# Designing a minibinder for a sigma-70 region 2 domain protein

The target was an RNA polymerase sigma-70 region 2 domain-containing protein from a Planctomycetota bacterium.

Target sequence: MDPDQVPDVGALIAAARVGDRDAWGRLCRVHAPRLTAYLGARLRRPDVVEQLVADTIVAAWAQLPELPSAEEFPAWFRRIGANLAMKWGSEHPGEPLKEPFPADRCADDEVALARMRRLEEAFGRLSKPERMALEQRFRGGLDGPLLDEALHLGPDGGREVVERALESLRRELGS

Starting 64-residue binder: MILSYEERQLLFIFLIYQAVLELEAKKDGGIDPDEIEEEMEKPEDAFEVMMIKVAEKKKKKKKK

Modelled complex:
């Protein structure tokens, strides 16, 4: 399907409210990125973030008759996701949700996008051990002794490599 | 599987970006809680824009 023929959000909501699961899937696909961004900013567990987004889709489907209007869908969907994330956090006190760290001195989306692109490029210039440590920490969600074991390092070795890698990236963004 | 490979890659970079921003703040002598609240202007918006763009490219690639 070409992009010019994507149904508008209102049409997808109307179809979903009468049980059209394909319309529901499309609607969620449009809105899942926003929820992923919200949860990713607050929880450094990409595996959990993906699960919470999936759980939100299921819960929102069940609650769809309670949606007041189509225009409220984005906030309504996010609220369901935020509530599930808060519940997860309460059930996992060793991994509390965090307030997102601000985009530092740049509030403009274009500037933040440019900084993220520069970060991605700098990541490619890291040494292989540094890249692997970041992969295990931020893609795999590993921390503590599990991270050490995955990297074949002694106690705190994983944390030290991750910190070294992050410092290298910080310097690249600061220059 | 809710996220595509490209979307998972963006989430990965975003998480690292957040960690680097946190490190920058620590290098500057810590962060005032009031200053954090004042500077919190939508750190996830740039990430959201990138995720949307990747999803739009995926729909184009699925067309044959």
């Amino acid at each position: 399907m070409d992009p010019d023929q994507v149904p508008d959000v209102g049409a997808l909501i109307a179809a979903a409210r009468v049980g059209d699961r394909d319309a529901w899937g499309r609607l969620c696909r449009v809105h899942a990125p926003r929820l992923t961004a919200y949860l990713g900013a607050r929880l450094r567990r990409p595996d959990v973030v993906e699960q919470l987004v999936a759980d939100t889709i299921v819960a929102a489907w069940a609650q769809l008759p309670e949606l007041p209007s189509a225009e409220e869908f984005p906030a309504w969907f996010r609220r369901i996701g935020a509530n599930l994330a808060m519940k997860w956090g309460s059930e996992h006190p060793g991994e509390p949700l965090k307030e997102p760290f601000p985009a530092d001195r740049c509030a403009d989306d274009e500037v933040a996008l440019a900084r993220m692109r520069r970060l991605e490029e700098a990541f490619g210039r890291l040494s292989k051990p540094e890249r692997m440590a970041l992969e295990q920490r931020f893609r795999g969600g590993l921390d503590g002794p599990l991270l050490d074991e995955a990297l074949h390092l002694g106690p705190d070795g994983g944390r030290e490599v991750v910190e070294r890698a992050l410092e290298s990236l910080r310097r690249e963004l600061g220059s | 599987m809710i996220l595509s490979y490209e979307e998972r890659q963006l989430l990965f970079i975003f998480l690292i970006y957040q960690a680097v921003l946190e490190l920058e703040a620590k290098k500057d002598g810590g962060i005032d809680p009031d200053e954090i609240e004042e500077e919190m202007e939508k750190p996830e918006d740039a990430f959201e824009v990138m995720m949307i763009k990747v999803a739009e490219k995926k729909k184009k690639k699925k067309k044959k």

All structures and binding outcomes here were predicted by computer, not measured.

## Along the binder's first helix

The first mutant changed the binder's Leu11 to Phe, Gln18 to Ile and Met40 to Ile. Leu11 had rested on the target's Thr36 and Pro46, Gln18 had hydrogen-bonded to the backbone of its Phe101, and Met40 had touched its Pro102. With these mutations, the predicted hold on the target stayed about the same, so the starting design remained the parent sequence. Phe11 also reached the target's Gly40 and Val49, but Ile18 could not hydrogen-bond, so gains and losses may have cancelled.

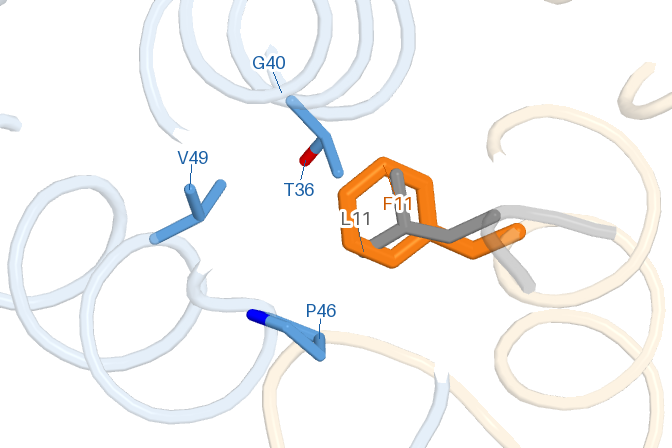
Leu11 to Phe beside target Thr36, Gly40, Pro46 and Val49, with the old side chain gray, the new one orange and target residues blue. Each close-up shows one of several predicted models, with close polar atoms joined by dashes; some don't hold up in repeat predictions, and the text doesn't count them.

Next came Leu15 to Asn, Leu23 to Tyr and Lys58 to Gln. Leu15 had lain against the target's Gly40, Arg44, Pro46 and Phe138, and Leu23 against its Leu166, Glu167 and Arg170; Lys58 had no lasting partner. The prediction flagged a loss of affinity. Tyr23 added a hydrogen bond to the target's Glu167, but the binder shifted and Asn15 only grazed the surface, perhaps giving up packing without a polar bond in return.

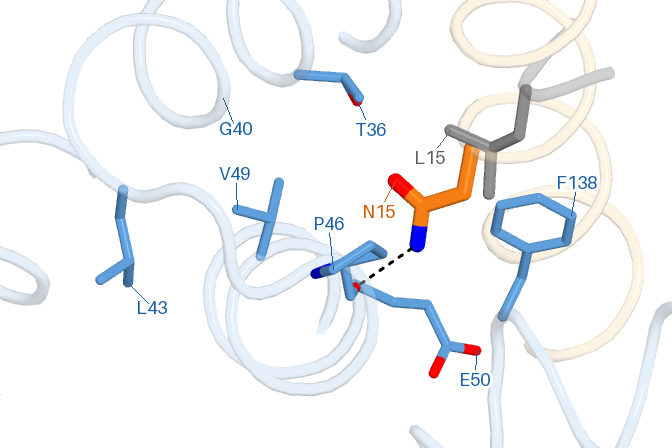
Leu15 to Asn, with target Gly40, Pro46, Glu50 and Phe138.

Another mutant combined Leu11 to Met, Gln18 to Tyr and Pro43 to Glu, the proline having touched the target's Pro100. Against the parent sequence, it was predicted to be a far poorer binder. No reliable complex emerged, leaving no contacts to explain why.

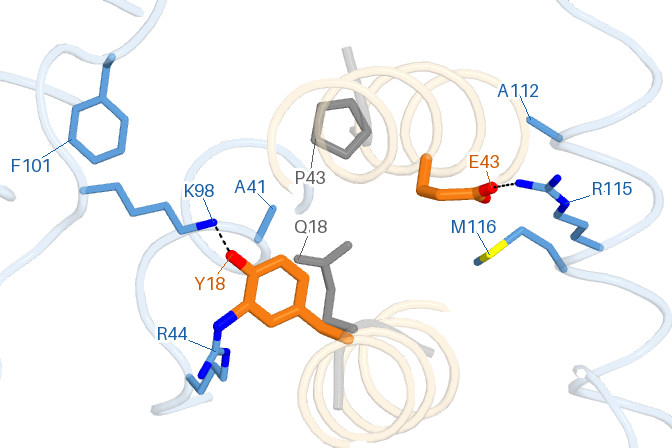
Gln18 to Tyr and Pro43 to Glu, with target Arg44, Lys98, Phe101 and Arg115.

## The N-terminal loop and the target's Glu50

Ile2 to Glu came with Ile36 to Leu and Glu48 to Asp. Ile2 had packed against the target's Ala54 and Ile57, its backbone bonded to Glu50. Ile36 had touched the target's Pro102, and Glu48 its Arg34 and Ala37. Predicted binding went sharply downward, with no dependable placement. An acid beside the target's Glu50 may have been repelled, though the mutations could not be separated.

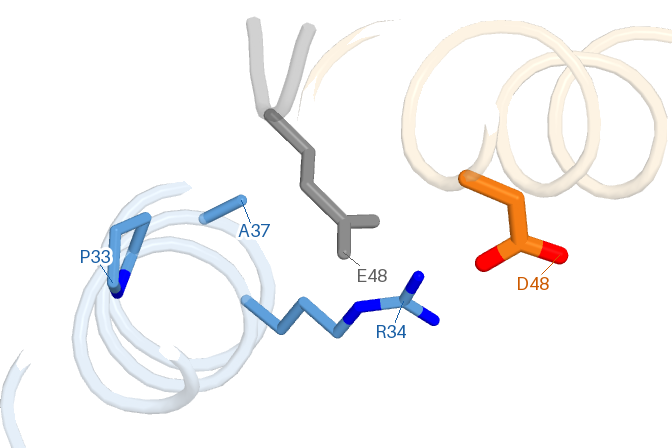
Glu48 to Asp, overlaid on the parent pose, with target Pro33, Arg34 and Ala37.

Then came Arg8 to Thr, Leu15 to Ile and Val49 to Lys. The binder's Arg8 had formed a salt bridge with the target's Glu50, and its Val49 had brushed the target's Asp109 and Leu113. The set amounted to a predicted downgrade. In a shifted pose, Thr8 and Lys49 found no stable partners, and Ile15 kept only the target's Phe138. The binder's N-terminal loop also lost its bonds to Glu50, suggesting a loosened anchor.

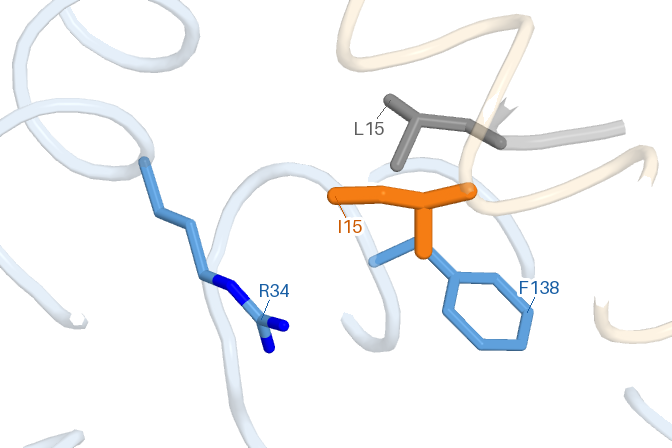
Leu15 to Ile, with the parent overlaid on the new pose, beside target Arg34 and Phe138.

## The hydrophobic face and its edges

Phe12 to Trp was joined by Ala25 to Ser and Pro43 to Leu. Phe12 had sat among the target's Phe123, Leu134, Glu135, Phe138 and Arg139, and Ala25 against its Phe101. With these mutations, the predicted grip loosened drastically and no trustworthy pose remained. Tryptophan's double ring may have been too large for the pocket.

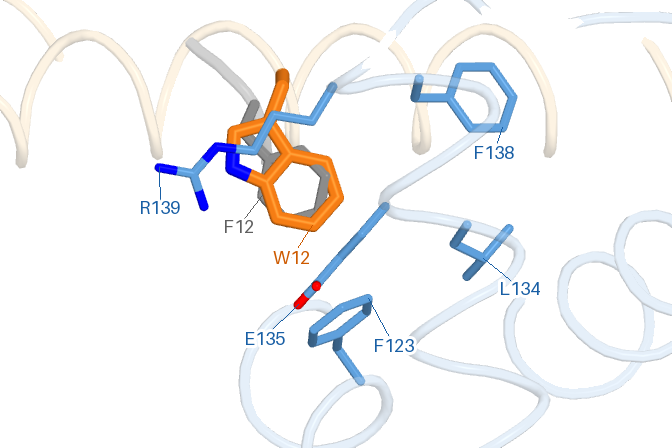
Phe12 to Trp, with target Phe123, Leu134, Glu135, Phe138 and Arg139.

The following mutant carried Tyr17 to His, Gln18 to Phe and Ala46 to Val. Tyr17 had hydrogen-bonded to the target's Arg115 while covering Met116, Leu119 and Leu173; Ala46 had fitted against the target's Ala112 and Leu113. A large affinity loss was forecast, with no convincing complex. Histidine, shorter and more polar, plausibly could not do both of tyrosine's jobs.

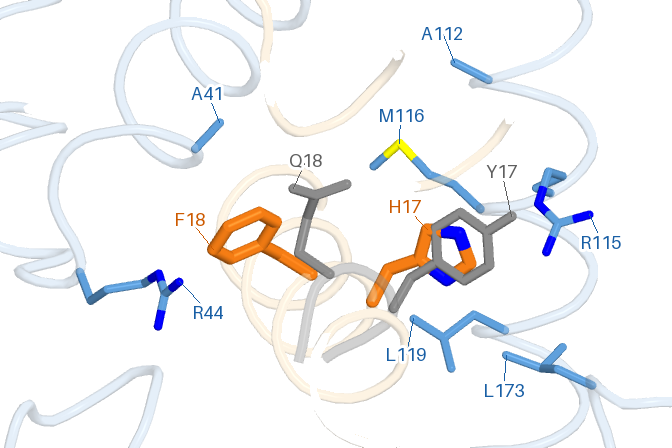
Tyr17 to His and Gln18 to Phe, with target Arg44, Arg115, Met116, Leu119 and Leu173.

Met1 to His, Ile2 to Lys and Met50 to Tyr were tried together. Met1 had skimmed the target's Glu50, near Ile2's contacts, and Met50 had nestled against its Leu113, Met116 and Arg117. Compared with the parent sequence, weaker binding was expected. The pose moved and His1 reached the target's Val53, but Lys2 and Tyr50 made only glancing contact. Lost hydrophobic packing was a likely cause.

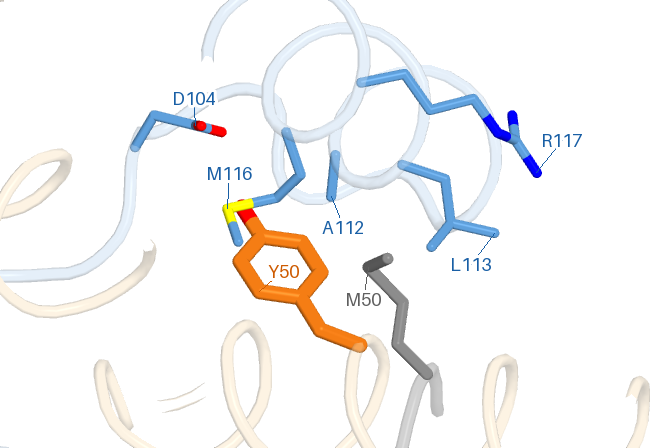
Met50 to Tyr, with target Leu113, Met116 and Arg117.

Leu11 to Val, Gln18 to Ala and Glu48 to Lys revisited the contacts with the target's Thr36, Phe101 and Arg34, respectively. Computed binding fell steeply, and the binder could not be placed reliably. Smaller side chains may have left gaps, or Lys48 may have been repelled by the target's Arg34.

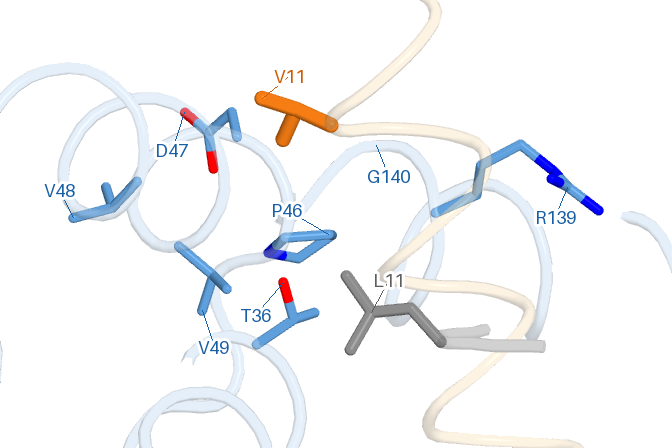
Leu11 to Val, overlaid on the parent pose, with target Thr36, Pro46 and Val49.

Next were Glu7 to Gln, Leu23 to Ser and Met51 to Arg. Glu7 had no regular partner, Leu23 had covered the target's Leu166, and Met51 had lain on its Pro33 and Thr36. This was a major predicted downgrade, without a credible pose. Replacing greasy contact residues with polar ones probably contributed.

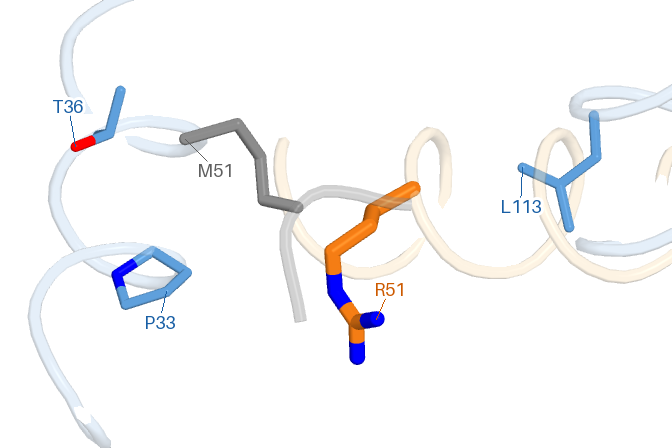
Met51 to Arg, overlaid on the parent pose, with target Pro33, Thr36 and Leu113.

Phe14 to Asp arrived with Leu23 to Met and Ile52 to Met. Phe14 had covered the target's Gly40, Ala41 and Met116, while Ile52 had just reached its Pro33. With this trio, the modelled hold slackened greatly and the binder's position became uncertain. Aspartate was the likeliest cause, since burying an unpaired charge is costly.

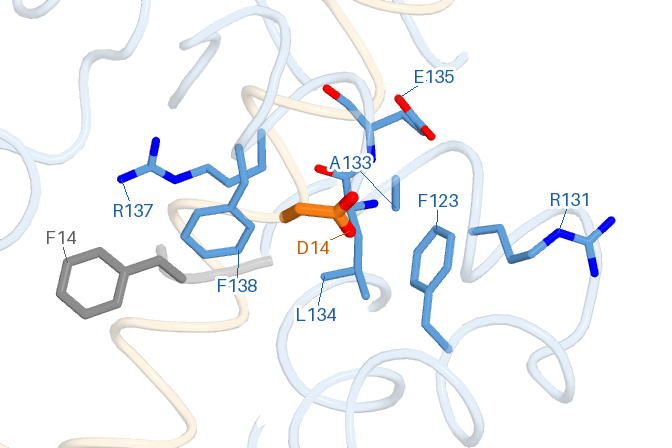
Phe14 to Asp, overlaid on the parent pose, with target Phe123, Leu134, Glu135 and Phe138.

## The target's Arg44, Arg105 and Asp109

One mutant combined Leu15 to Asn, Pro43 to Ala and Val49 to Lys, replacing the residues by the target's Gly40, Pro100 and Asp109, respectively. The prediction flagged an affinity gain, and this became the parent sequence. In a shifted pose, Asn15 hydrogen-bonded to the backbone of the target's Gly40, Lys49 formed a salt bridge with its Asp109, and Ala43 grazed its Ala112 and Met116. Asn15 and Lys49 had each appeared in weaker mutants without these bonds, so their value seemed to depend on the pose. Removing a rigid proline from the second helix may have allowed that fit.

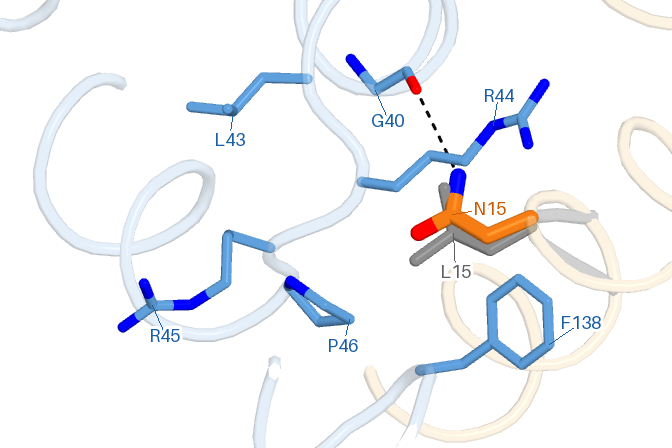
Leu15 to Asn, with target Gly40, Arg44, Pro46 and Phe138.

On this background came Phe12 to Tyr, Gln18 to Ile and Glu44 to Ser. Phe12 still occupied its pocket, Gln18 now bonded to the backbone of the target's Ala41, and Glu44 paired with its Arg42 and Arg105. Against the new parent sequence, the mutant was predicted to bind less well. Tyr12 kept its packing and bonded to the backbone of the target's Glu135, but that perhaps did not offset the polar bonds lost at binder positions 18 and 44.

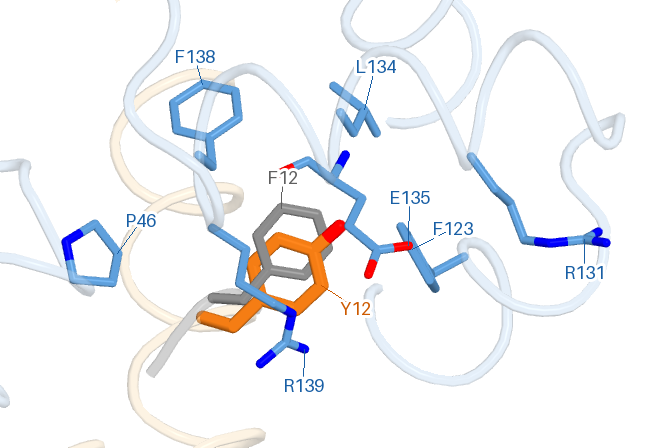
Phe12 to Tyr, with target Phe123, Leu134, Glu135, Phe138 and Arg139.

Val20 to Asp, Glu22 to Gln and Asp45 to Tyr followed. Val20 had touched the target's Leu119 and Arg170, Glu22 had paired with its Arg44 and Lys98, and Asp45 with its Arg105. Predicted binding dropped a long way. The binder shifted, with Asp20 pairing with the target's Arg170 and Tyr45 bonding to its Asp109. These gains apparently could not replace the original salt bridges and nonpolar packing.

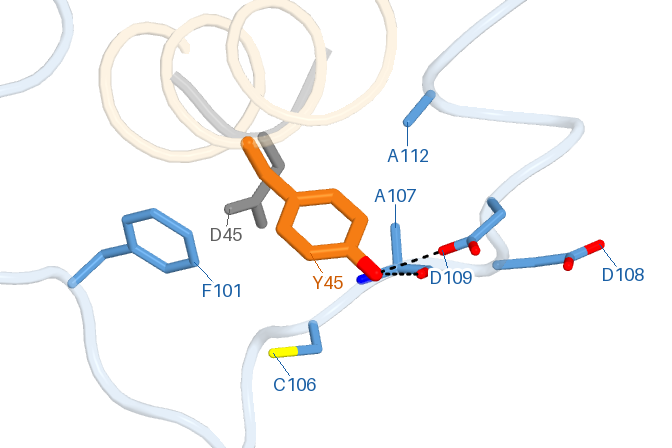
Asp45 to Tyr, with the parent overlaid on the new pose, beside target Phe101, Cys106, Asp109 and Ala112.

## The outer reaches of the second helix

Glu41 to Lys, Glu44 to Leu and Lys59 to Tyr came next. Glu41 had touched the target's Phe101, Glu44 had bridged its Arg42 and Arg105, and Lys59 had been free. The set was roughly neutral for predicted binding and was not kept. Leu44 settled on the target's Ala37, Ala41 and Phe101, Lys41 added its Pro102, and Tyr59 reached its Arg26 and Arg29. New packing may have balanced the lost salt bridges.

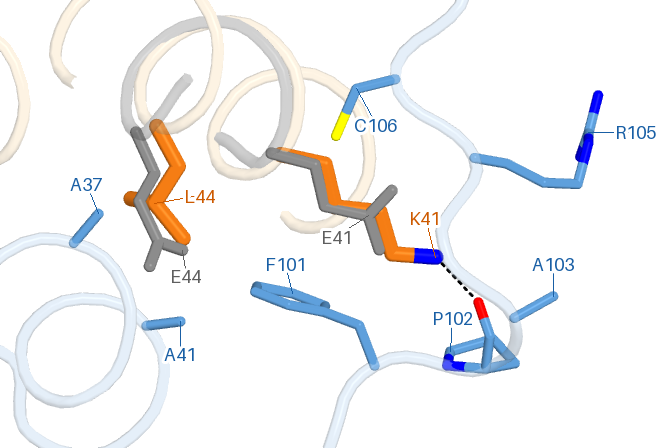
Glu44 to Leu and Glu41 to Lys, with target Ala37, Ala41, Phe101, Pro102 and Arg105.

Glu44 to Leu returned alongside Glu24 to Ser and Ala46 to Glu. Glu24 had leaned on the target's Arg170, and Ala46 on its Ala112 and Leu113. With these changes, the predicted hold weakened severely. Ser24 kept its contact, but Glu46 lost alanine's packing and sat near the target's Asp109. Since Leu44 had just been tolerated, repulsion between those acids was the leading suspect.

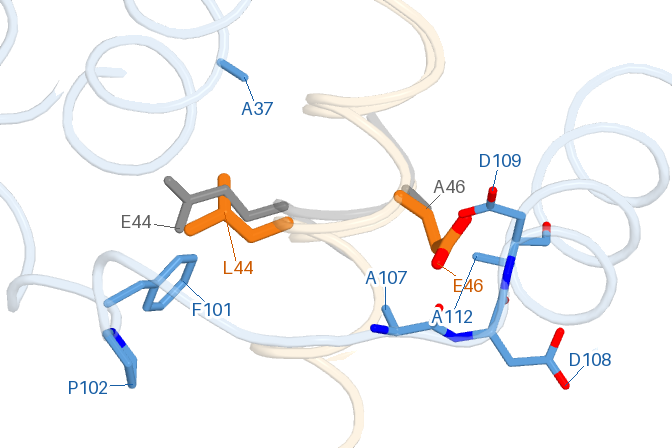
Glu44 to Leu and Ala46 to Glu, with target Ala37, Phe101, Asp109 and Ala112.

## Near the target's Pro46 and Arg170

Leu11 to Phe was tried with Gly29 to Pro and Lys59 to Leu. Leu11 now rested on the target's Pro46 and Val49; the other two had no steady partners. The prediction signalled higher affinity, and this became the parent sequence. Phe11 extended to the target's Gly40, Leu59 skimmed its Arg29, and Pro29 stayed clear. The ring may have filled space better, or proline may have stiffened the binder's loop. Phe11 had also appeared in a neutral mutant, so it could not take sole credit.

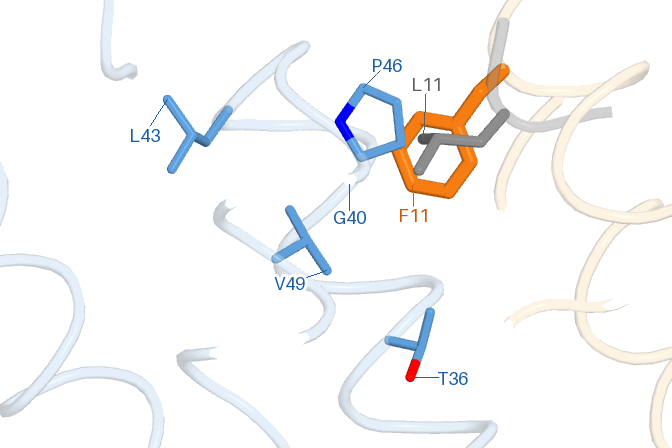
Leu11 to Phe, with target Thr36, Gly40, Leu43, Pro46 and Val49.

Val20 to Ile was combined with Lys49 to Tyr and Ala55 to Val. Val20 had touched the target's Arg170, Lys49 had paired with its Asp109, and Ala55 had met its Pro33. Relative to the parent sequence, poorer binding was predicted. Ile20 added the target's Leu119, Leu166 and Leu169, and Val55 kept its contact. Tyr49 packed against the target's Asp108 and Leu113 but gave up the salt bridge, which may have outweighed the extra packing.

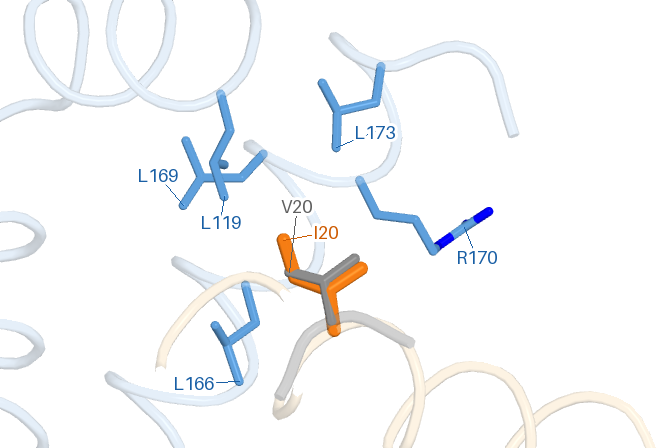
Val20 to Ile, with target Leu119, Leu166, Leu169, Arg170 and Leu173.

## What the target wants

The best design carried Leu11 to Phe, Leu15 to Asn, Gly29 to Pro, Pro43 to Ala, Val49 to Lys and Lys59 to Leu. It was predicted to bind far better than the start, with a confidently modelled interface.

Final sequence: MILSYEERQLFFIFNIYQAVLELEAKKDPGIDPDEIEEEMEKAEDAFEKMMIKVAEKKLKKKKK

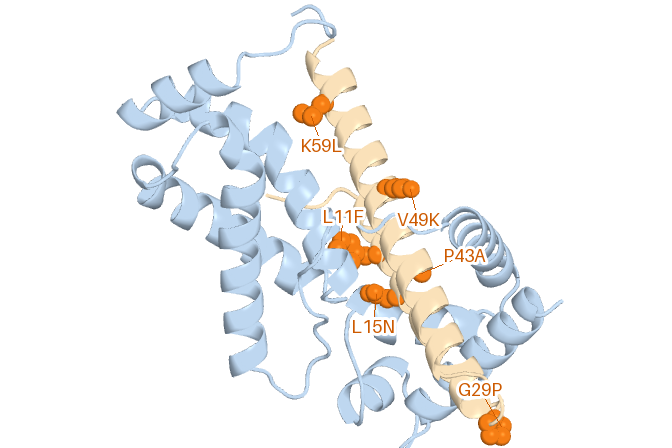
The final complex, with the target pale blue, the binder pale orange and the mutated side chains as orange spheres.

Although no mutation was tested alone, the predictions favored a largely hydrophobic first helix. The binder's Phe11 covered the target's Pro46 and Val49, Phe12 and Ile16 met its Leu134 and Phe138, and Phe14 lay on its Ala41. Tyr17 supplied a ring and a hydrogen bond to the target's Arg115, while Val20 and Leu23 packed by its Arg170. Position 15 accepted a small polar residue, though Asn15's hydrogen bond did not persist in the final model.

Around that core, the predictions favored complementary charges: the binder's Arg8 with the target's Glu50, Glu22 with its Arg44, Asp45 with its Arg105, Glu48 with its Arg42, and Lys49 with its Asp109. They also favored a small Ala46 and flexible, nonpolar Met50 and Met51 on the second helix.

The predictions disfavored mutants with acids at binder positions 14, 20 or 46, tryptophan at 12, or polar replacements for Ile2 and Met51. Extra contacts were no guarantee of better predicted binding, especially when they came at the cost of established charge pairs.